Mutations in a minibinder against a HIT domain-containing protein

The target is a HIT domain-containing protein: MADCELCEESDGDIIFRNEQLRVVLVVDANYPGFCRVIWNAHVSEMTDLAIADRSTLMRTVCQVEAAQREVLQPEKINLASLGNMVPHLHWHLIPRFADDAHFPHPIWAASVRQTADEVLTQRRALLPALRAAVIRYVSCTS

The starting binder: GLEEEARRLEERVERAQRLPKEEFRVEAVRLVEEAAEALERALRENRRRPSARLRRIIRELRRSVYRVQRMAEKKKVGNDIEFMNALRLYRMLI

Co-folded model of the target and the binder:
């Protein structure tokens, strides 16, 4: 349990938490609304999860994506698990816009433009609404 | 060692909070680059030989980057090309 940095409560903005997982807002000046869904138990790969838990995790990822689409209306959402340096199962959800710093490249490539400050400020102003939407979507699982 | 690096970076982040925008612009790039490099080393060591000491160092380094990013948002330098490029390594580590 306490053998990696994601096993313990870490820095960051926790939007939602239950017994199995948590949703965290990542602070990134260029990617307002970047979220992570982190499985609470120390599990490395999706296929280490029982089928029901795998379904729960992916349903939550889709619910967070739906919240991101509703509030931010991005060009695309990038979903990535990755974790080469942090082998504790989590998913990245990154709202992408045609004017973002890296489009159409992944956000870990070299940047290709500078998004206007006003655009980033407007997107950051939506984060309270995004938080509320994430809670609404993940809480309405039937 | 990594503990000393993390402590020195934290102190620099504290001082950077008071810098004027243009001085902060330069220091923020350096802070993110150095913190990410230290973070990569700490993560490699902790994968090899996990320890509470290394996990504490990792949390401190991540918090330092978190704080620099919050300051960059407030000072409106977070979309600078050099700052975004400084974050490349960090983004690969999360």
């Amino acid at each position: 349990m306490a053998d990696c940095e994601l096993c313990e409560e870490s820095d960051g903005d926790i939007i939602f938490r239950n017994e199995q997982l948590r949703v965290v807002l990542v602070v990134d000046a260029n990617y307002p609304g970047f979220c992570r869904v982190i499985w609470n138990a120390h599990v490395s790969e999706m296929t280490d999860l029982a089928i029901a838990d795998r379904s729960t995790l992916m349903r939550t990822v889709c619910q967070v994506e739906a919240a991101q689409r509703e509030v931010l209306q991005p060009e695309k959402i990038n979903l990535a698990s990755l974790g080469n340096m942090v082998p504790h199962l989590h998913w990245h959800l990154i709202p992408r816009f045609a004017d973002d710093a890296h489009f159409p490249h992944p956000i870990w490539a070299a940047s290709v433009r500078q998004t206007a400050d006003e655009v980033l400020t407007q997107r950051r102003a939506l984060l309270p609404a995004l938080r509320a939407a994430v809670i609404r979507y993940v809480s309405c699982t039937s | 060692g990594l503990e000393e690096e993390a402590r020195r970076l934290e102190e620099r982040v504290e001082r950077a909070q008071r810098l004027p925008k243009e001085e902060f612009r330069v220091e923020a790039v350096r802070l993110v680059e150095e913190a990410a490099e230290a973070l990569e080393r700490a993560l490699r060591e902790n994968r090899r030989r996990p320890s509470a000491r290394l996990r504490r160092i990792i949390r401190e380094l991540r918090r330092s980057v978190y704080r620099v990013q919050r300051m960059a948002e407030k000072k409106k330098v977070g979309n600078d090309i050099e700052f975004m490029n400084a974050l490349r390594l960090y983004r690969m580590l999360i």

All structures and changes in binding described here are predicted, not measured.

1. The first design puts valine in place of binder Met92, a helix 4 residue that only grazes target Trp108. Its affinity is estimated to be lower than that of the starting binder, which is retained. No reliable bound structure emerges, but valine, being branched near the backbone, may suit this helix poorly.

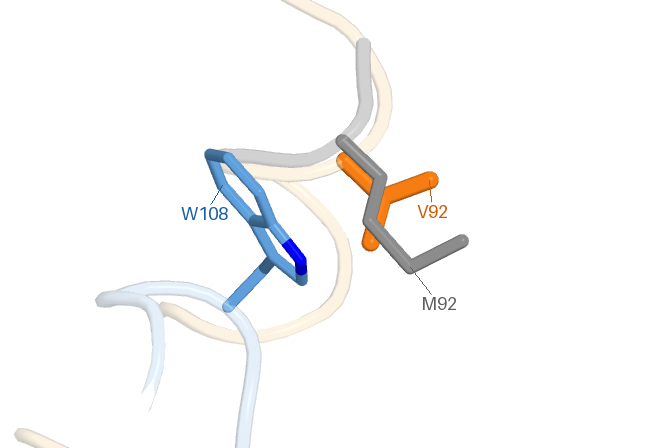
Valine in place of Met92 near target Trp108, with the old side chain gray, the new one orange and target residues blue. Here and below, any dashes link polar atoms that lie close in one sampled model; some don't hold up in repeat predictions, and the text doesn't count them.

2. Helix 3 takes lysine in place of Arg63, which forms a salt bridge with target Asp11, and threonine in place of Arg70, which rests against target Val27. The modelled interaction keeps roughly the strength of the starting binder, and neither mutation is adopted. The bridge disappears and the Val27 contact fades, suggesting that neither is essential.

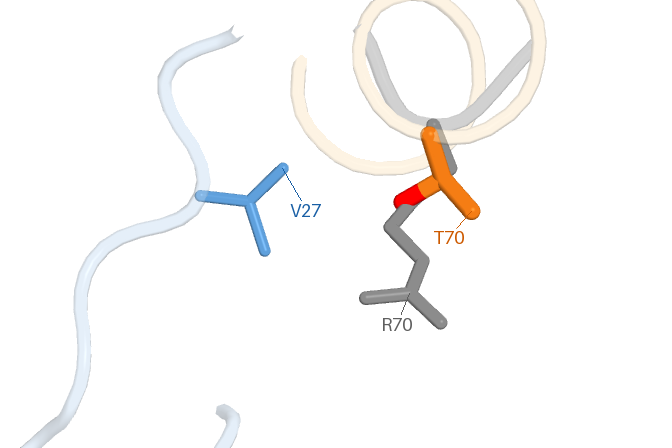
Threonine in place of Arg70, with target Val27.

3. This design has methionine in place of Leu43 in helix 2, and tyrosine in place of Met84 and tryptophan in place of Arg91 in helix 4. Leu43 touches target Met85 and Val86; Met84 touches target Asn30, Ala101 and Ser111; Arg91 pairs with target Asp28 and lies against Tyr31 and Ile107. The prediction is a far poorer binder than the start, and it is dropped. It cannot be placed confidently on the target, and no single mutation can be blamed.

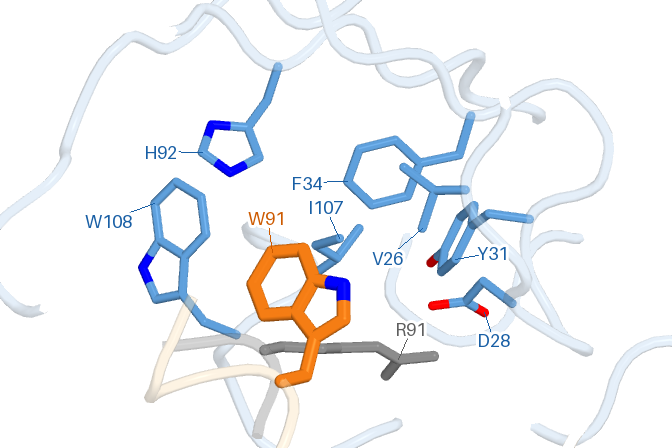
Tryptophan in place of Arg91, with target residues including Asp28, Tyr31 and Ile107.

4. Glutamine goes in place of Gly78, a loop residue whose backbone hydrogen-bonds to target Asn30. The variant is predicted to perform worse than the start and is set aside. Its binding geometry is uncertain; the loop may need a backbone shape that glycine adopts most easily.

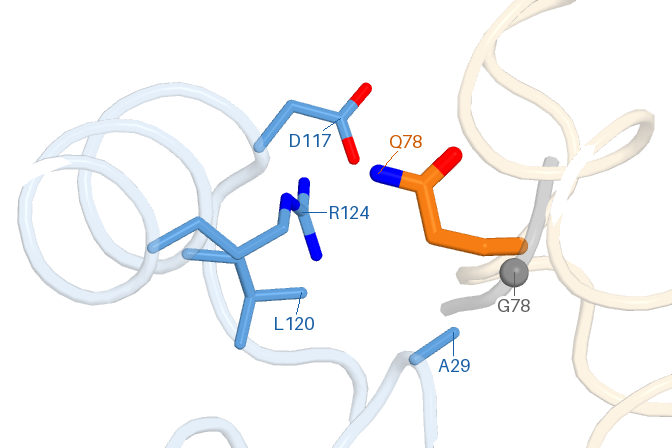
Glutamine in place of Gly78, with target Ala29, Asp117, Leu120 and Arg124.

5. Valine stands in place of Met84, the helix 4 residue against target Asn30, Ala101 and Ser111. Estimated affinity is close to that of the starting binder, which remains the best design so far. Valine reaches only Asn30, so methionine's other contacts appear to add little.

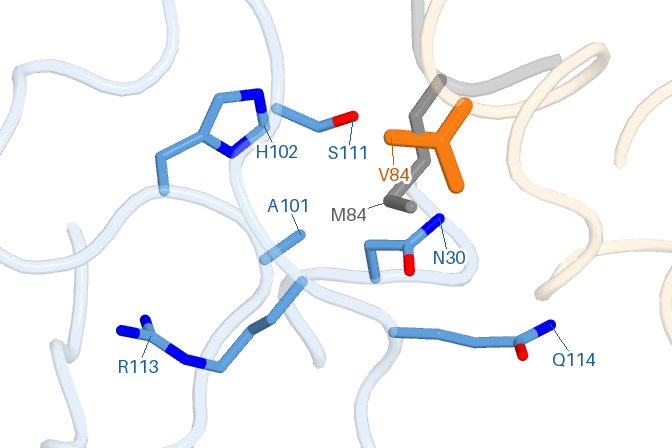
Valine in place of Met84, with target residues including Asn30, Ala101 and Ser111.

6. Arginine goes in place of Lys76, a loop residue in faint contact with target Asp117 and Thr121. The modelled interaction gains strength over the start, and the mutation is carried forward. Arginine itself only brushes Asp117. Elsewhere, binder Arg44 meets target Met85 while some hydrogen bonds vanish, so the contacts do not clearly explain the gain.

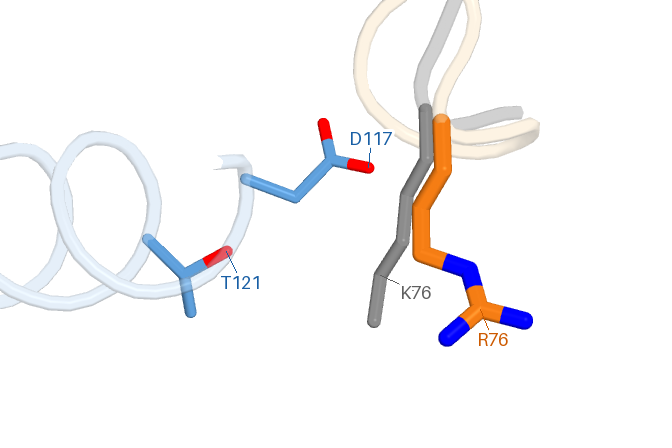
Arginine in place of Lys76, with target Asp117 and Thr121.

7. Helix 4 takes isoleucine in place of Arg91, which bridges to target Asp28, lies against Tyr31 and Ile107, and bonds through its backbone to Trp108. This is expected to be a far poorer binder than the best design so far, and arginine stays. No dependable pose results, but a short, uncharged side chain cannot form the salt bridge, a likely cause.

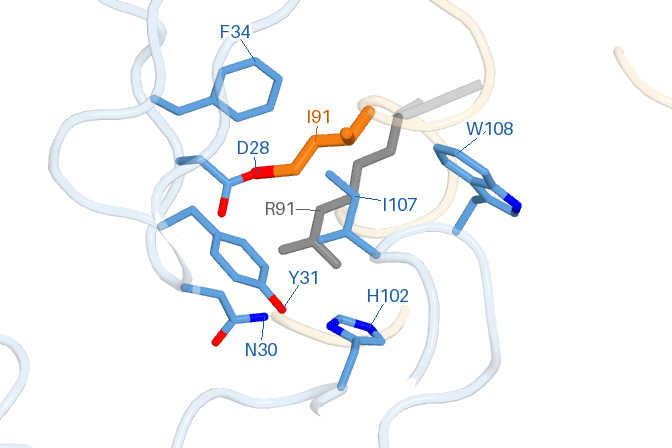
Isoleucine in place of Arg91, with target residues including Asp28, Tyr31, Ile107 and Trp108.

8. This design has lysine in place of Arg47 (helix 2, against target Pro87), aspartate in place of Glu73 (helix 3, against target Ala29 and Arg124) and alanine in place of Phe83 (helix 4, grazing Ala29). It is predicted to perform far worse than the best design so far and is discarded. Its pose is uncertain and the cause unresolved, though removing a large ring can loosen a binder's own fold.

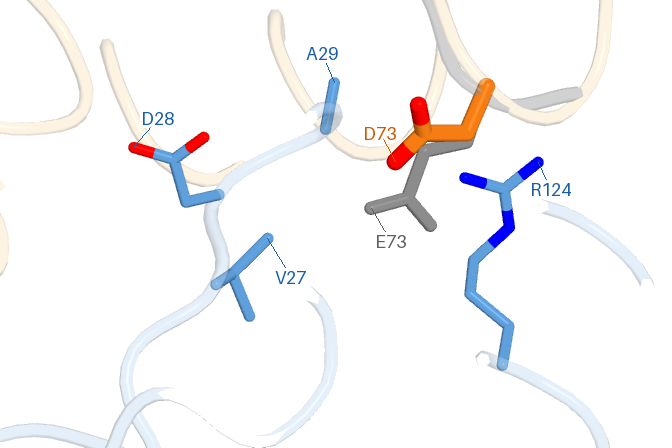
Aspartate in place of Glu73, overlaid on the earlier design's pose, with target Val27, Asp28, Ala29 and Arg124.

9. Valine goes in place of Glu73, which touches target Ala29 and Arg124. Affinity is estimated to be higher than that of the best design so far, and valine is kept. Both contacts persist, and binder Asn85 and Arg88 regain hydrogen bonds to target Ser111 and Trp108. Glutamate makes no salt bridge here, so a nonpolar group plausibly supplies the packing without the cost of stripping water from a charge.

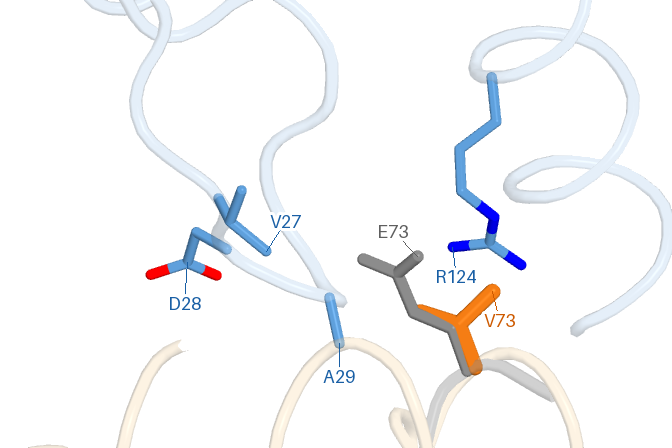
Valine in place of Glu73, with target Val27, Asp28, Ala29 and Arg124.

10. Glutamate goes in place of Arg44, which touches target Met85 from helix 2, and aspartate in place of Gly78, whose backbone bonds to target Asn30. The modelled interaction loses much strength against the best design so far, and both are dropped. Glu44 scarcely reaches Met85. Asp78 keeps the backbone bond and pairs with target Arg124, but sits near target Asp117, whose salt bridge with binder Arg76 is lost. Repulsion, loop strain or lost packing could each contribute.

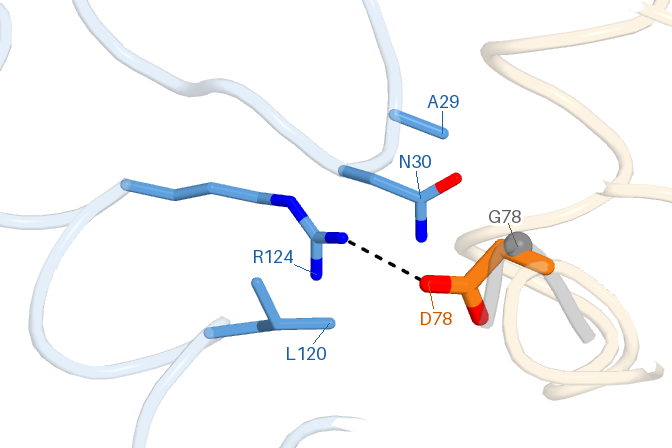
Aspartate in place of Gly78, with target Ala29, Asn30, Leu120 and Arg124.

11. This design has asparagine in place of Arg55, leucine in place of Asn85 and aspartate in place of Ile94. Arg55, in helix 3, touches target Ala2, Cys4 and Glu5 and pairs with Glu8; Asn85, in helix 4, hydrogen-bonds to target Ser111; the terminal Ile94 bonds through its backbone to target His90 and His92. The prediction is a far poorer binder than the best design so far, so none is kept. Without a trustworthy pose, the cause stays open.

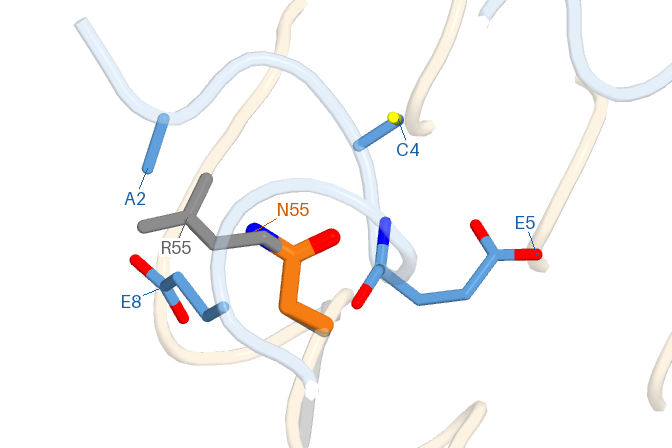
Asparagine in place of Arg55, overlaid on the earlier design's pose, with target Ala2, Cys4, Glu5 and Glu8.

12. Helix 2 takes proline in place of Leu43, which nestles against target Met85 and Val86. The variant is predicted to perform far worse than the best design so far, and leucine stays. Proline makes no lasting target contact, and the neighboring Arg44 also loses Met85. Lacking a backbone NH, proline probably distorts the helix as well as removing hydrophobic contact.

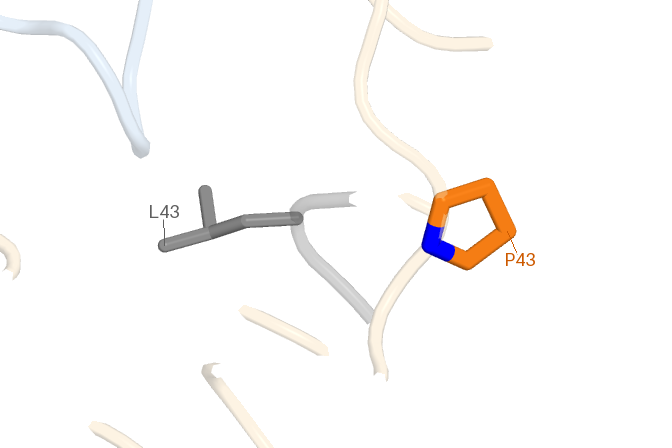
Proline in place of Leu43, with the old binder overlaid on the new pose and no target residue near enough to draw.

13. Helix 4 takes arginine in place of Ile81, isoleucine in place of Met84 and glutamine in place of Met92. Ile81 grazes target Ser111 and Gln114, Met84 touches target Asn30, Ala101 and Ser111, and Met92 brushes target Trp108. Estimated affinity is higher than that of the best design so far, and all three are carried forward. Arg81 now lies against Gln114, Ile84 adds Gln114 to methionine's contacts, and Gln92 hydrogen-bonds to the Trp108 backbone, as valine's side chain cannot. Any of these may help.

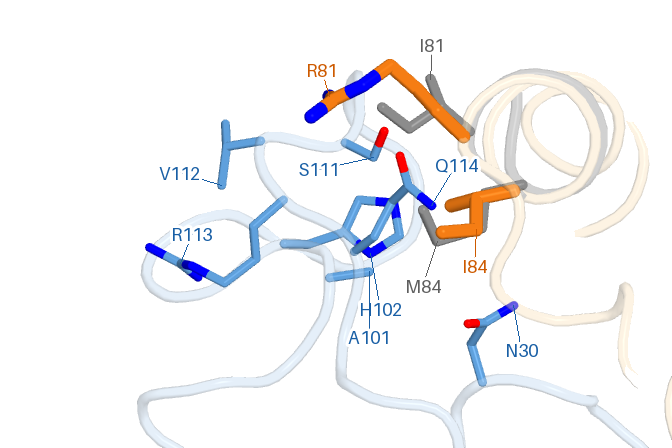
Isoleucine in place of Met84 and arginine in place of Ile81, with target residues including Asn30, Ala101, Ser111 and Gln114.

14. Tyrosine goes in place of Arg91, the partner of target Asp28, Tyr31 and Ile107. The modelled interaction is far weaker than that of the best design so far, and arginine stays. As with tryptophan and isoleucine, no convincing pose emerges, suggesting that bulk cannot replace a positive charge beside Asp28.

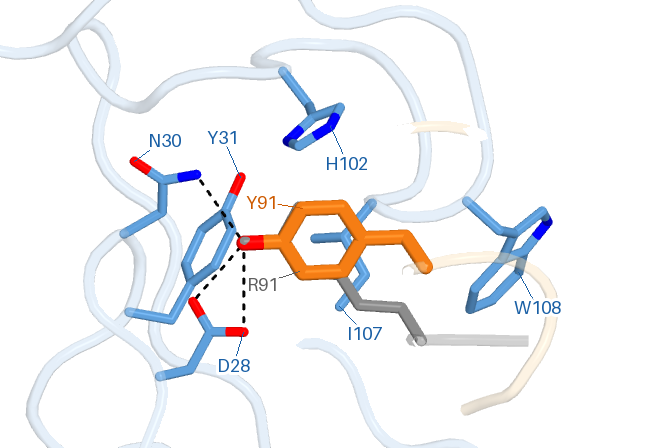
Tyrosine in place of Arg91, with target residues including Asp28, Tyr31 and Ile107.

15. Helix 2 takes glutamine in place of Arg47, which now hydrogen-bonds to the backbone of target Asn84 and touches Met85. Binding is expected to be on par with the best design so far, and the mutation is not adopted. Glutamine preserves both contacts and adds target Pro87, so the charge seems dispensable here.

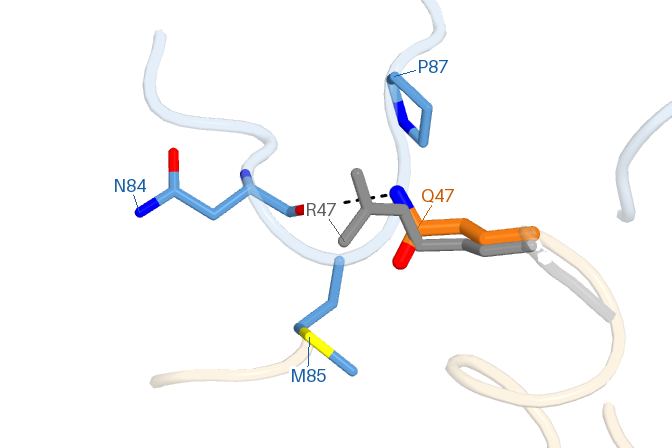
Glutamine in place of Arg47, with target Asn84, Met85 and Pro87.

16. Helix 3 takes threonine in place of Arg55, which touches target Asp3 and Cys4 and pairs with Glu8, and aspartate in place of Tyr66, which rests on target Val27. The variant is predicted to perform better than the best design so far, and both mutations are kept. Thr55 meets target Cys4 and Glu5, Asp66 still touches Val27, and binder Arg59 gains packing and a hydrogen bond to the Glu5 backbone. Smaller side chains may let the helix settle more snugly, though neither mutation is tested alone.

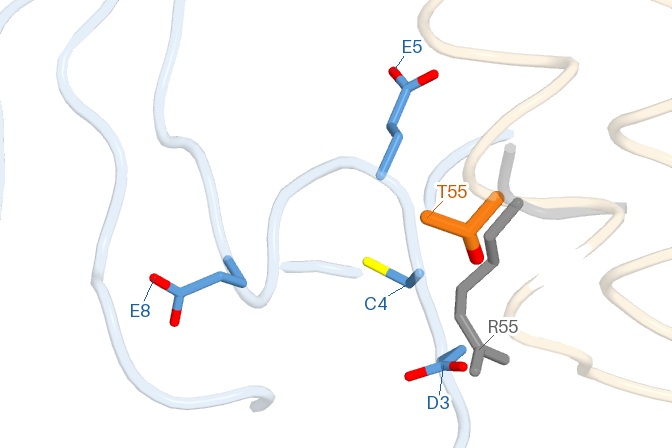
Threonine in place of Arg55, with target Asp3, Cys4, Glu5 and Glu8.

17. Histidine goes in place of loop residue Asn79, which hydrogen-bonds to target Gln114 and Thr115, and aspartate in place of Arg81, which touches Gln114 and bonds to it through the backbone. The modelled interaction loses much strength against the best design so far, and both are dropped. Those hydrogen bonds disappear: His79 bonds to target Asp117 instead, and Asp81 keeps only the packing. Losing this network is a plausible cause.

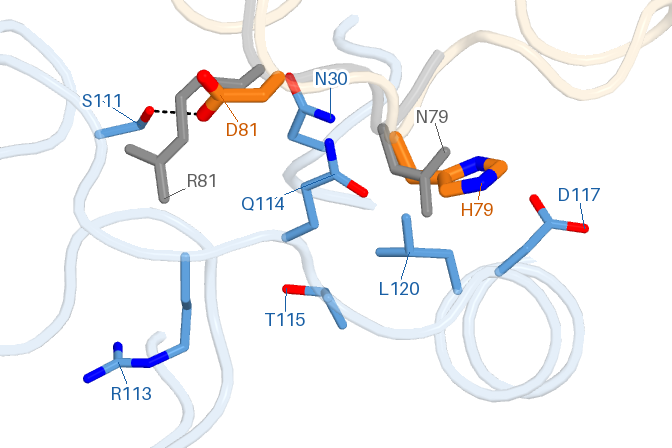
Histidine in place of Asn79 and aspartate in place of Arg81, with target residues including Gln114, Thr115 and Asp117.

18. Helix 3 takes methionine in place of Gln69, which touches target Val27 and Asp28 and hydrogen-bonds to the backbone of Val27 and Ala29. This is expected to be a poorer binder than the best design so far, and glutamine stays. Methionine keeps the packing but loses the hydrogen bonds, so the amide probably matters.

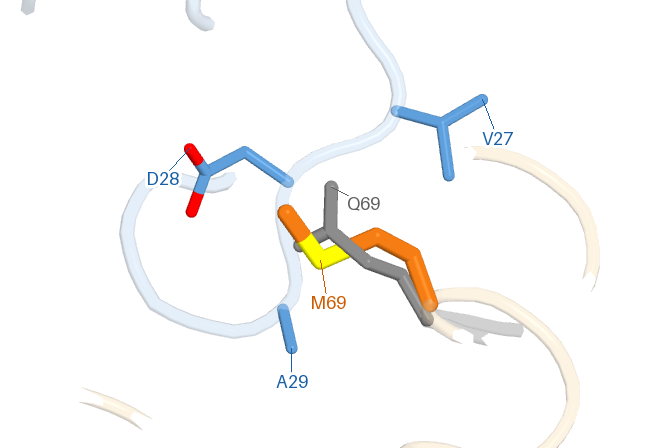
Methionine in place of Gln69, with target Val27, Asp28 and Ala29.

The best design overall is design 16, which has a confidently modelled interface and is predicted to bind far better than the start. It carries Thr55, Asp66, Val73, Arg76, Arg81, Ile84 and Gln92: GLEEEARRLEERVERAQRLPKEEFRVEAVRLVEEAAEALERALRENRRRPSARLTRIIRELRRSVDRVQRMAVKKRVGNDREFINALRLYRQLI

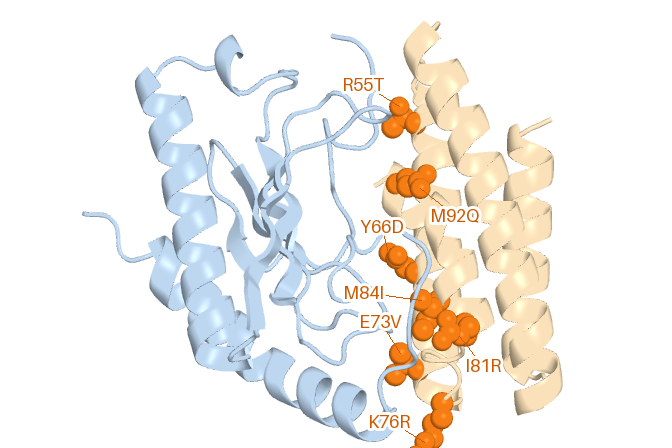
The final complex, with the target pale blue, the binder pale orange and side chains that differ from the start as orange spheres.

The predictions most clearly favor arginine at binder position 91, offering charge to target Asp28 and a long side chain to Tyr31 and Ile107. They also favor glutamine at 69 for bonding to the target backbone, glycine at 78 in the loop, leucine at 43 against target Met85 and Val86, nonpolar valine at 73, and arginine at 76 near target Asp117.

Evidence from combined mutations is less direct, but supports asparagine at 79, arginine at 81, an aliphatic side chain at 84, a hydrogen-bonding one at 92, and the compact pair Thr55 and Asp66. Binder positions 47, 63 and 70 tolerate the substitutions tried. The predictions argue against uncharged replacements for Arg91, proline at 43 in helix 2, valine at 92, a side chain at 78, and giving up the hydrogen bonds of Gln69 for packing alone.